Q: The target is a YdhG-like domain-containing protein from a Gracilibacteria bacterium, with this sequence: MQTPQTIQDYISQFPQDIQIILENIKKLISETNPQLTQSINYGIPTFKHKGKNFVHFGAFKDHIGFFPGPKTIEKFKSDLQDFKISKGTIQFSLDKKIPYDLIQKIVDYKNKEEAK

The starting design is a nanobody: QVQLVESGGGLVQAGDSLRLSCAASGRTSSIYLVAWFRQAPGKEREFVAAILWSGGTTYYADSVRGRFTISKDNAKNTVNLRMNSLKSEDTAIYYCAAVTSRYINSLSKTSEYDYWGQGTQVTVSS

In silico complex, binder last:
Amino acid sequence: MQTPQTIQDYISQFPQDIQIILENIKKLISETNPQLTQSINYGIPTFKHKGKNFVHFGAFKDHIGFFPGPKTIEKFKSDLQDFKISKGTIQFSLDKKIPYDLIQKIVDYKNKEEAK
Amino acid sequence: QVQLVESGGGLVQAGDSLRLSCAASGRTSSIYLVAWFRQAPGKEREFVAAILWSGGTTYYADSVRGRFTISKDNAKNTVNLRMNSLKSEDTAIYYCAAVTSRYINSLSKTSEYDYWGQGTQVTVSS
Repeated sequence: MQTPQTIQDYISQFPQDIQIILENIKKLISETNPQLTQSINYGIPTFKHKGKNFVHFGAFKDHIGFFPGPKTIEKFKSDLQDFKISKGTIQFSLDKKIPYDLIQKIVDYKNKEEAK
Repeated sequence: QVQLVESGGGLVQAGDSLRLSCAASGRTSSIYLVAWFRQAPGKEREFVAAILWSGGTTYYADSVRGRFTISKDNAKNTVNLRMNSLKSEDTAIYYCAAVTSRYINSLSKTSEYDYWGQGTQVTVSS
């Protein structure tokens, strides 16, 4: 596995339909709060707010992994019934449409919580 | 609310170059991505190349990678397709298409594009 230096470097290594999905998620998060900064942590795209991890995301063999953290997942449990989840992770299958509206809701919620 | 107008098509010889332009007007700030598609006689429209409106990241179909270059002229709100080393199989009507105000899951699905130009014919003779 390569060790990308930027989110753009990470995205560029994938097939183009995966790249556009990752670009969509990147744009969605960055537009929610312009003060979020971009990095690579644990080998995957990471947004940070004031030095703290805000969310992670990445492409895997058969899904997109979205990592909003366990407290956020707990809050959204009823909305996540159709998705494979773990303690801090949601999987969005690549055989299905990526639920950008749901991702937006999660990111908006987390942004509001970080502002408190 | 976006209008797209293609220009630059024509008849050329195999091996020649040609430059297509797609002029965008209207609410161009709402554009997320612009793509070129092409349709040969008796075939479905197929993806050629795309460019993100902001940031300028580009994408290419395998059949044109290395020969075609997509670019954006920010001052003119124009997306250009420079086609080098043209082959007879590049003969098609070329269409400009745009996505606005939403995200797409596939570059190649025509149903994901909100606005389309009228098309410009490119004919490559051997």

How does it sit on the target?

A: All structures and outcomes here come from computation, not from measurement. Numbering runs sequentially along each chain rather than following an antibody scheme.

The binder lies along a helical stretch of the target. In CDR1, Y32 rests against target I20 and K27 and hydrogen-bonds to N24. In CDR2, L52 meets target E23, and Y59 covers target Q16, Q19 and I20. The backbone of framework residue Y60 bonds to that Q16.

In CDR3, Y103 nestles among target N24, K27, L28 and Y100, while N105 touches target K97 and hydrogen-bonds to Y100. Binder I104 and L107 both lean on target I20, their backbones bonding to target N24 and D17 respectively. Binder S106 also bonds to D17.

Each trial mutates the template, meaning the best binder so far, and is compared with it.

Q: What do L33P, Y59M and L107Y do together?

A: The variant scores below the template. Binder L33 only grazes target I20, whereas Y59 and L107 both sit against target Q16 and I20. The variant has no reliable placement, so its contacts are unknown. Proline may strain the backbone, or the other replacements may fit poorly, but the trial cannot separate them.

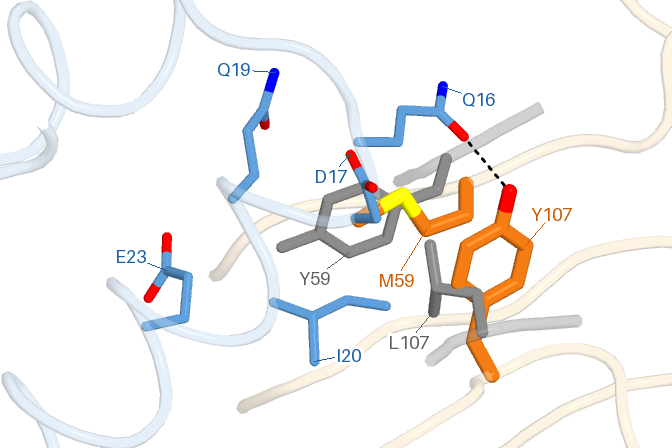
Y59M and L107Y near target Q16, D17, Q19, I20 and E23, with old side chains in gray, new ones in orange and target residues in blue. Only one of the repeated predictions is pictured each time, with dashes for its possible hydrogen bonds; the text goes by what most predictions agree on, which may be fewer bonds.

Q: How about Y32M, L52Q and Y59S?

A: The modelled interaction gets much weaker. The original side chains together cover the target from Q16 to K27, and their replacements cannot be placed with confidence. Losing both aromatic rings and the hydroxyl of binder Y32 may strip away too much, though no single mutation can be blamed.

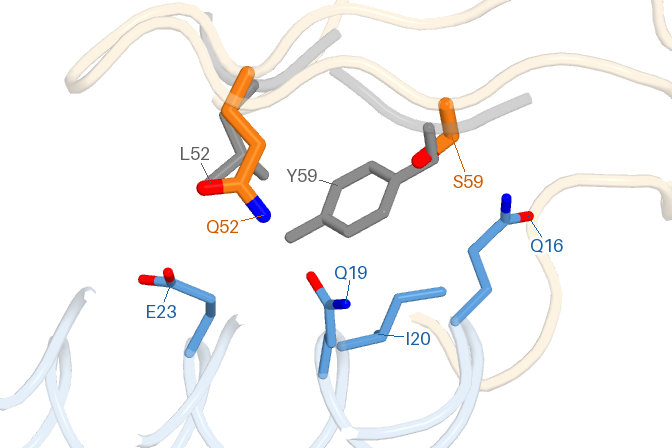
Y59S and L52Q beside target Q16, Q19, I20 and E23.

Q: What happens with Y103W?

A: It is predicted to be harmful. The tyrosine fits among target N24, K27, L28 and Y100, while the tryptophan's position is uncertain. The larger ring may be hard to accommodate in CDR3 as it stands.

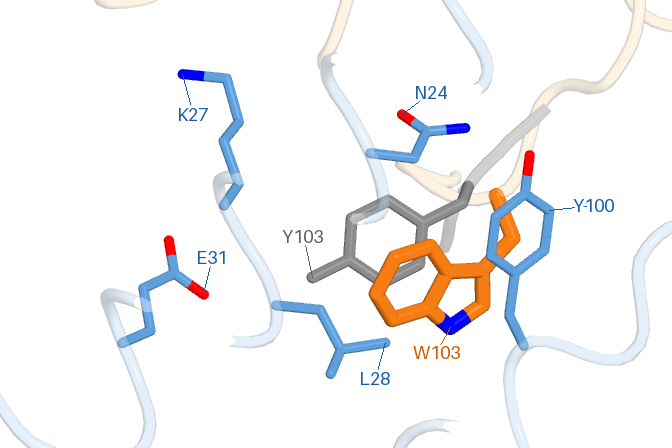
Y103W with target N24, K27, L28, E31 and Y100.

Q: And Y32E, T57L and L107Q?

A: This combination scores below the template. Binder Y32 and L107 both touch target I20, while T57 in CDR2 has no steady partner. No dependable pose emerges. Charged or polar replacements plausibly suit that isoleucine poorly, but their effects are not isolated.

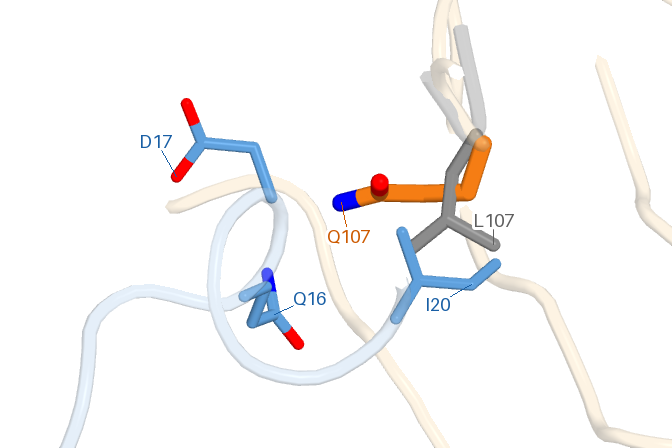
L107Q next to target Q16, D17 and I20.

Q: What does N105L do?

A: The modelled interaction gets stronger, and N105L enters the template. The asparagine's contact with target K97 and hydrogen bond to Y100 give way to leucine packing against Y100, suggesting that this ring suits a nonpolar neighbour.

Elsewhere, binder R102 gains contact with target L28 and a salt bridge to E31, and binder Y32 bonds to the backbone of target N24 while leaving I20. Binder S106 and L107 release target D17 and Q16 respectively.

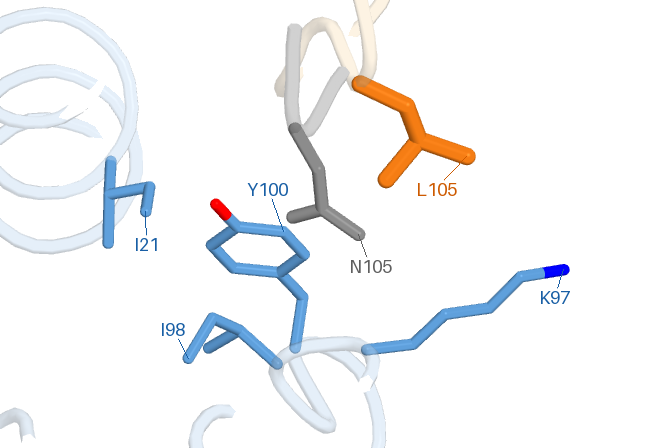
N105L among target I21, K97, I98 and Y100.

Q: With that carried forward, how does Y103L fare?

A: It scores below the template. Here binder Y103 lies against target N24, L28 and Y100 and hydrogen-bonds to D101. A leucine side chain cannot make that bond, which may matter in this setting, but the variant's pose is too uncertain to tell.

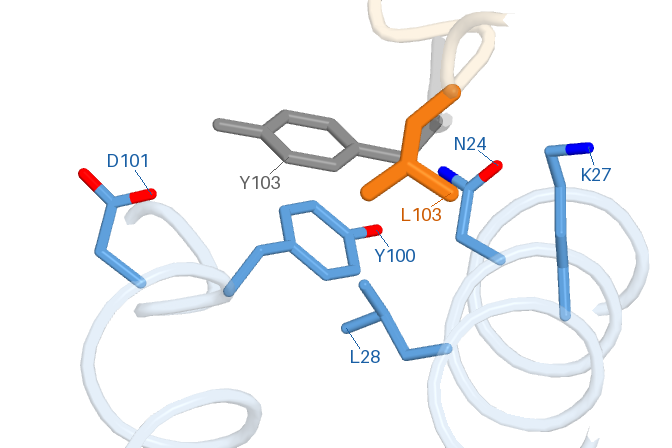
Y103L with target N24, K27, L28, Y100 and D101.

Q: What about L52W in CDR2?

A: The mutation is predicted to be harmful. Either side chain rests on target E23, so the extra bulk finds no new partner. Binder Y59 gains a hydrogen bond to target Q19 but leaves I20, and binder Y103 loses its bond to target D101. The ring may be unsettling other contacts.

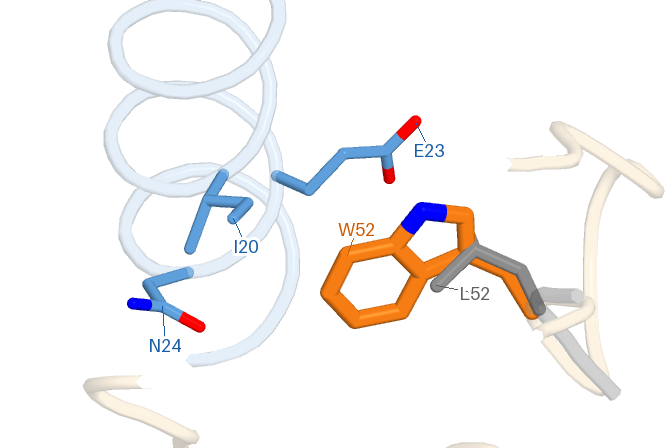
L52W beside target I20, E23 and N24.

Q: What does Y103W do now that the template carries N105L?

A: It scores far above the template and is kept. Tryptophan retains the packing against target N24, L28 and Y100, and lies against D101 instead of hydrogen-bonding to it. Binder R102 leaves target L28, E31 and Q104 for a salt bridge with D101.

The broad ring probably covers this partly hydrophobic patch well. Since the same mutation scores below the starting design when N105 is present, its value depends on that neighbour.

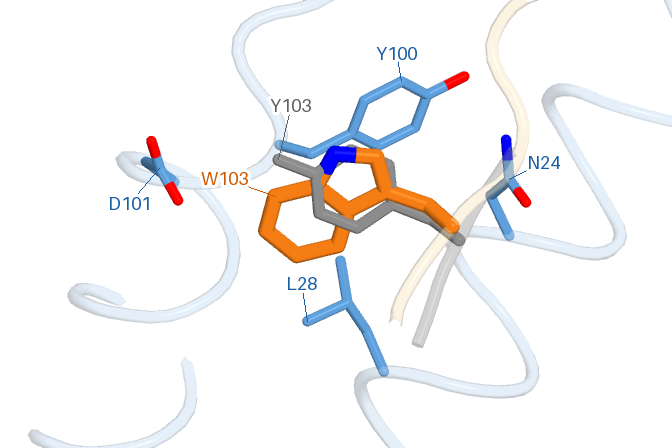
Y103W among target N24, L28, Y100 and D101.

Q: And L52W on this template?

A: The modelled interaction gets weaker. Tryptophan now reaches target I20 as well as E23, and binder T57, R102 and L107 pick up target E23, Q104 and Q16 respectively. However, binder Y59 loses target I20, binder Y60 loses its backbone bond to Q16, and the R102 salt bridge breaks. The rings at binder positions 52 and 59 may compete for room over I20.

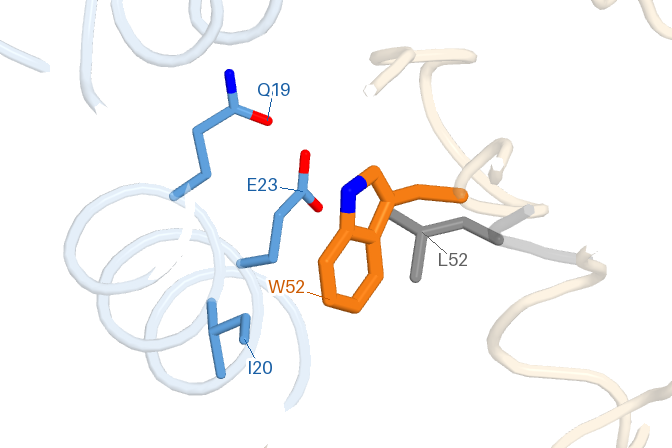
L52W near target Q19, I20 and E23.

Q: How does Y59S do alone?

A: It scores far below the template. The tyrosine spans target Q16, Q19 and I20, and the serine variant has no trustworthy pose. In this template, such a short side chain probably leaves that surface poorly covered.

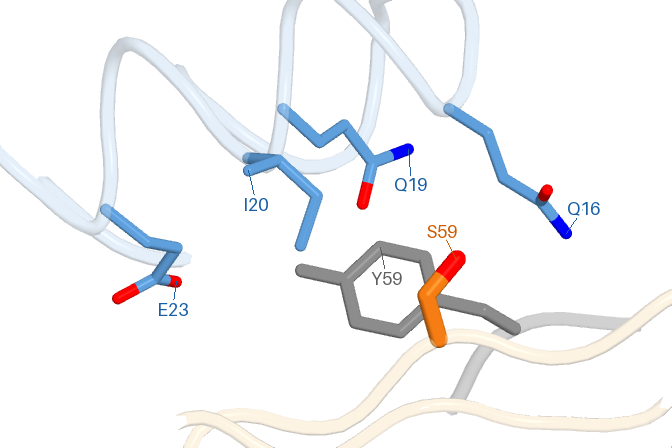
Y59S facing target Q16, Q19, I20 and E23.

Q: What about Y113W in CDR3?

A: It is predicted to be very harmful. Binder Y113 has no lasting contact with the target, and the variant cannot be placed reliably, so contacts do not explain the result.

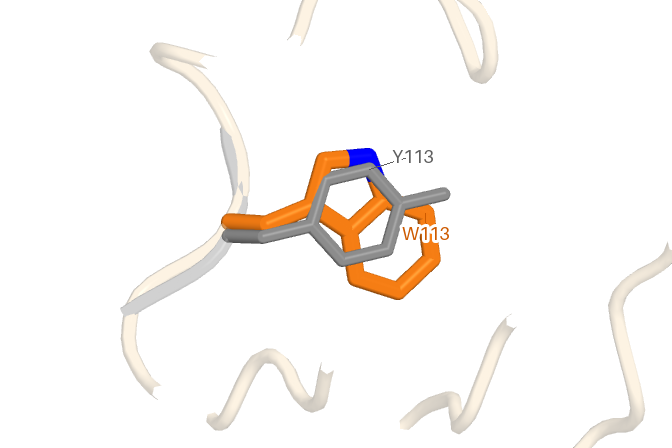
Y113W laid onto the earlier design's pose, with no target residue close enough to draw.

Q: And L107M?

A: The modelled interaction gets much weaker. Binder L107 presses against target I20, and where methionine would sit is unresolved. Both are hydrophobic, so leucine's branched shape may be what matters.

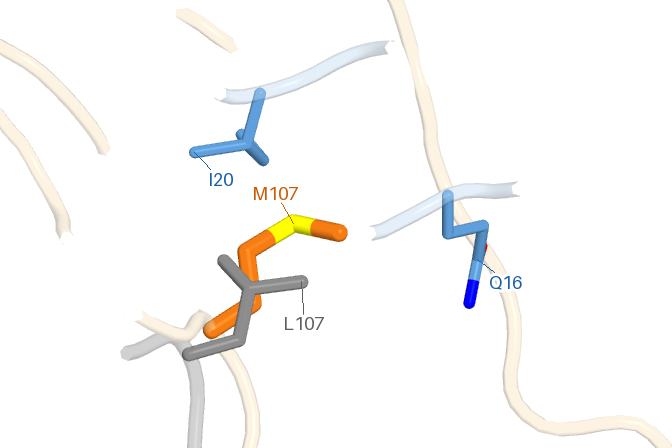
L107M beside target Q16 and I20.

Q: What comes of S101Y, also in CDR3?

A: It scores far below the template. The serine merely brushes target K27, and the variant finds no convincing pose. A large ring might crowd the loop, but the contacts do not establish that.

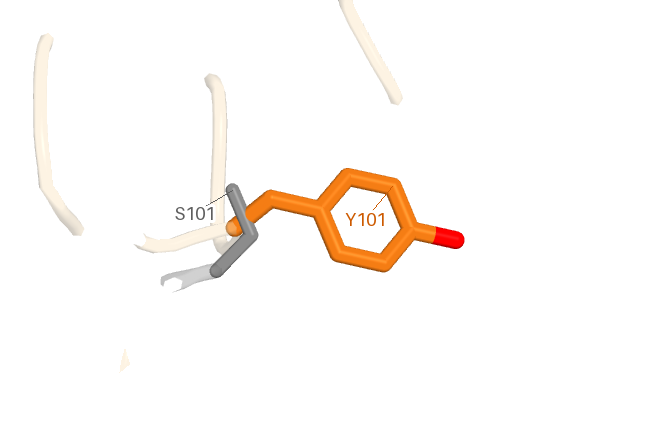
S101Y, with no target residue near enough to show.

Q: What do L52W, Y59S and W103L do together?

A: They are predicted to be helpful, and all three join the template. The pose shifts. Binder W52 covers target I20 in addition to E23, and S59 replaces the tyrosine's packing with a hydrogen bond to target Q16. Binder L103 keeps target N24, L28 and Y100, exchanging D101 for K27.

Binder T57 gains a bond to target E23, and L107 regains target Q16. Gone are binder Y60's backbone bond, R102's salt bridge and I104's contact with target I20.

W52, S59 and L103 each score below the template when introduced alone. Perhaps serine makes room for W52, which takes over covering I20, while leucine suits the shifted pose. The credit belongs only to the combination.

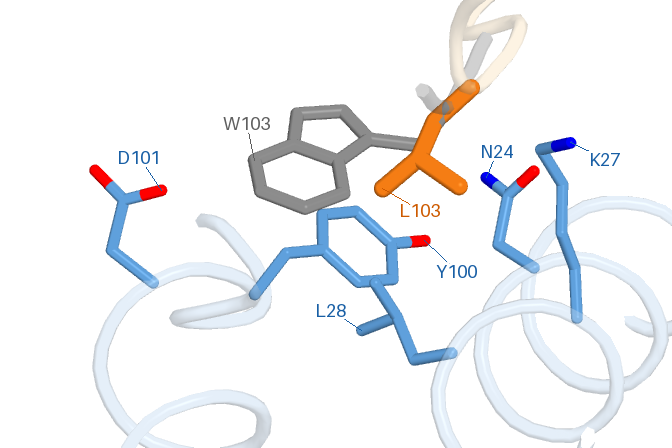
W103L among target N24, K27, L28, Y100 and D101.

Q: What does Y32A do?

A: The modelled interaction gets far weaker. Binder Y32 lies against target E23 and K27 and hydrogen-bonds to N24 and to the backbone of E23 and N24. Alanine holds none of these contacts, and binder L103 also loses target K27. A methyl group apparently cannot replace the ring's reach and the hydroxyl's bonding.

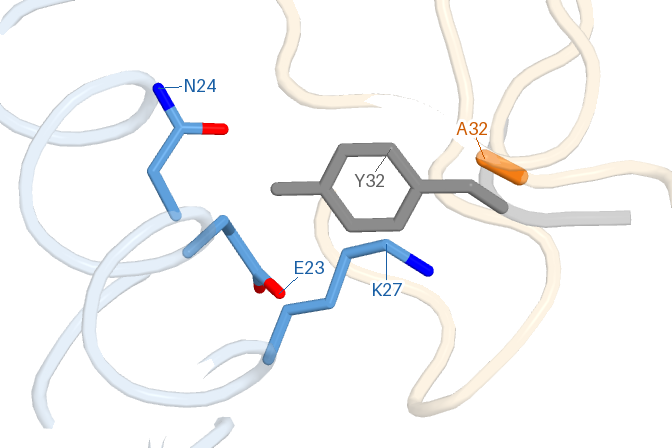
Y32A next to target E23, N24 and K27.

Q: How about G55N, G56V and I104M?

A: Together they are predicted to be very harmful. In CDR2, N55 keeps glycine's backbone bond to target Q8, adding a bond to E23 and contact with K26. Binder position 56 still only skims Q8, and M104 preserves the backbone bond to target N24. These contacts do not explain the drop, although the CDR2 turn may need glycine's flexibility.

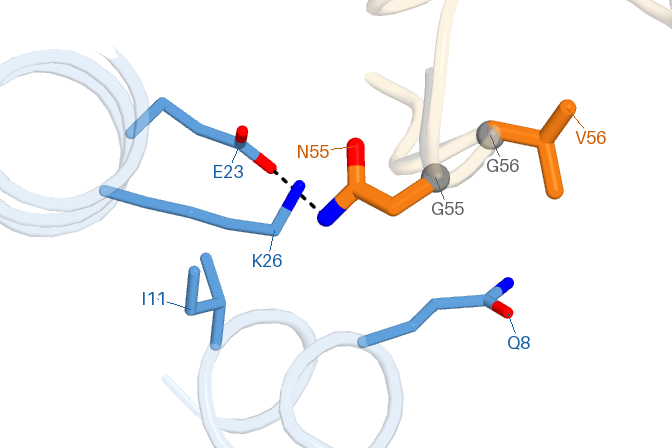
G55N and G56V near target Q8, I11, E23 and K26.

Q: Which design is best overall?

A: The one carrying L52W, Y59S, Y103L and N105L, which scores far above the start and has a confidently predicted interface: QVQLVESGGGLVQAGDSLRLSCAASGRTSSIYLVAWFRQAPGKEREFVAAIWWSGGTTSYADSVRGRFTISKDNAKNTVNLRMNSLKSEDTAIYYCAAVTSRLILSLSKTSEYDYWGQGTQVTVSS

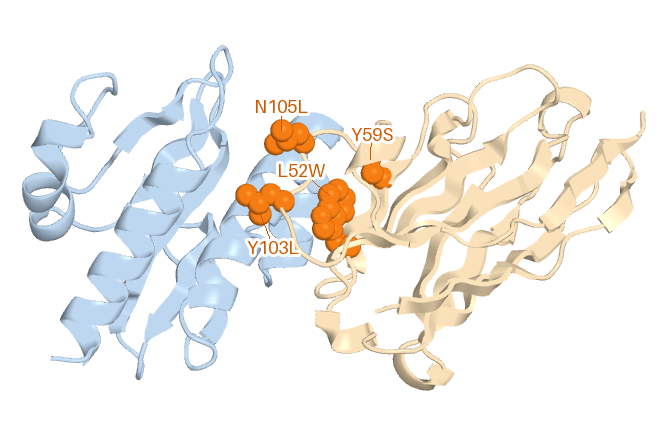
The whole final complex, with the target pale blue, the binder pale orange and side chains that differ from the start as orange spheres.

Q: What does this target want from a binder?

A: The predictions favor nonpolar cover over target I20, L28 and Y100, with hydrogen bonds to Q8, Q16, E23 and N24. On the binder, that means tyrosine at 32 for both packing and bonding, and leucine at 105 and 107. Binder T57 and the backbones of G55 and I104 supply further bonds.

Binder positions 52, 59 and 103 are best chosen together. Leucine, tyrosine and tryptophan respectively score well alongside L105, but a large ring at 52, a small polar serine at 59 and leucine at 103 score higher.

The predictions argue against shrinking binder Y32, replacing L107, enlarging S101 or Y113, or changing G55, G56 and I104 together. They also caution against dismissing a mutation after one trial, because its effect can reverse when other positions change.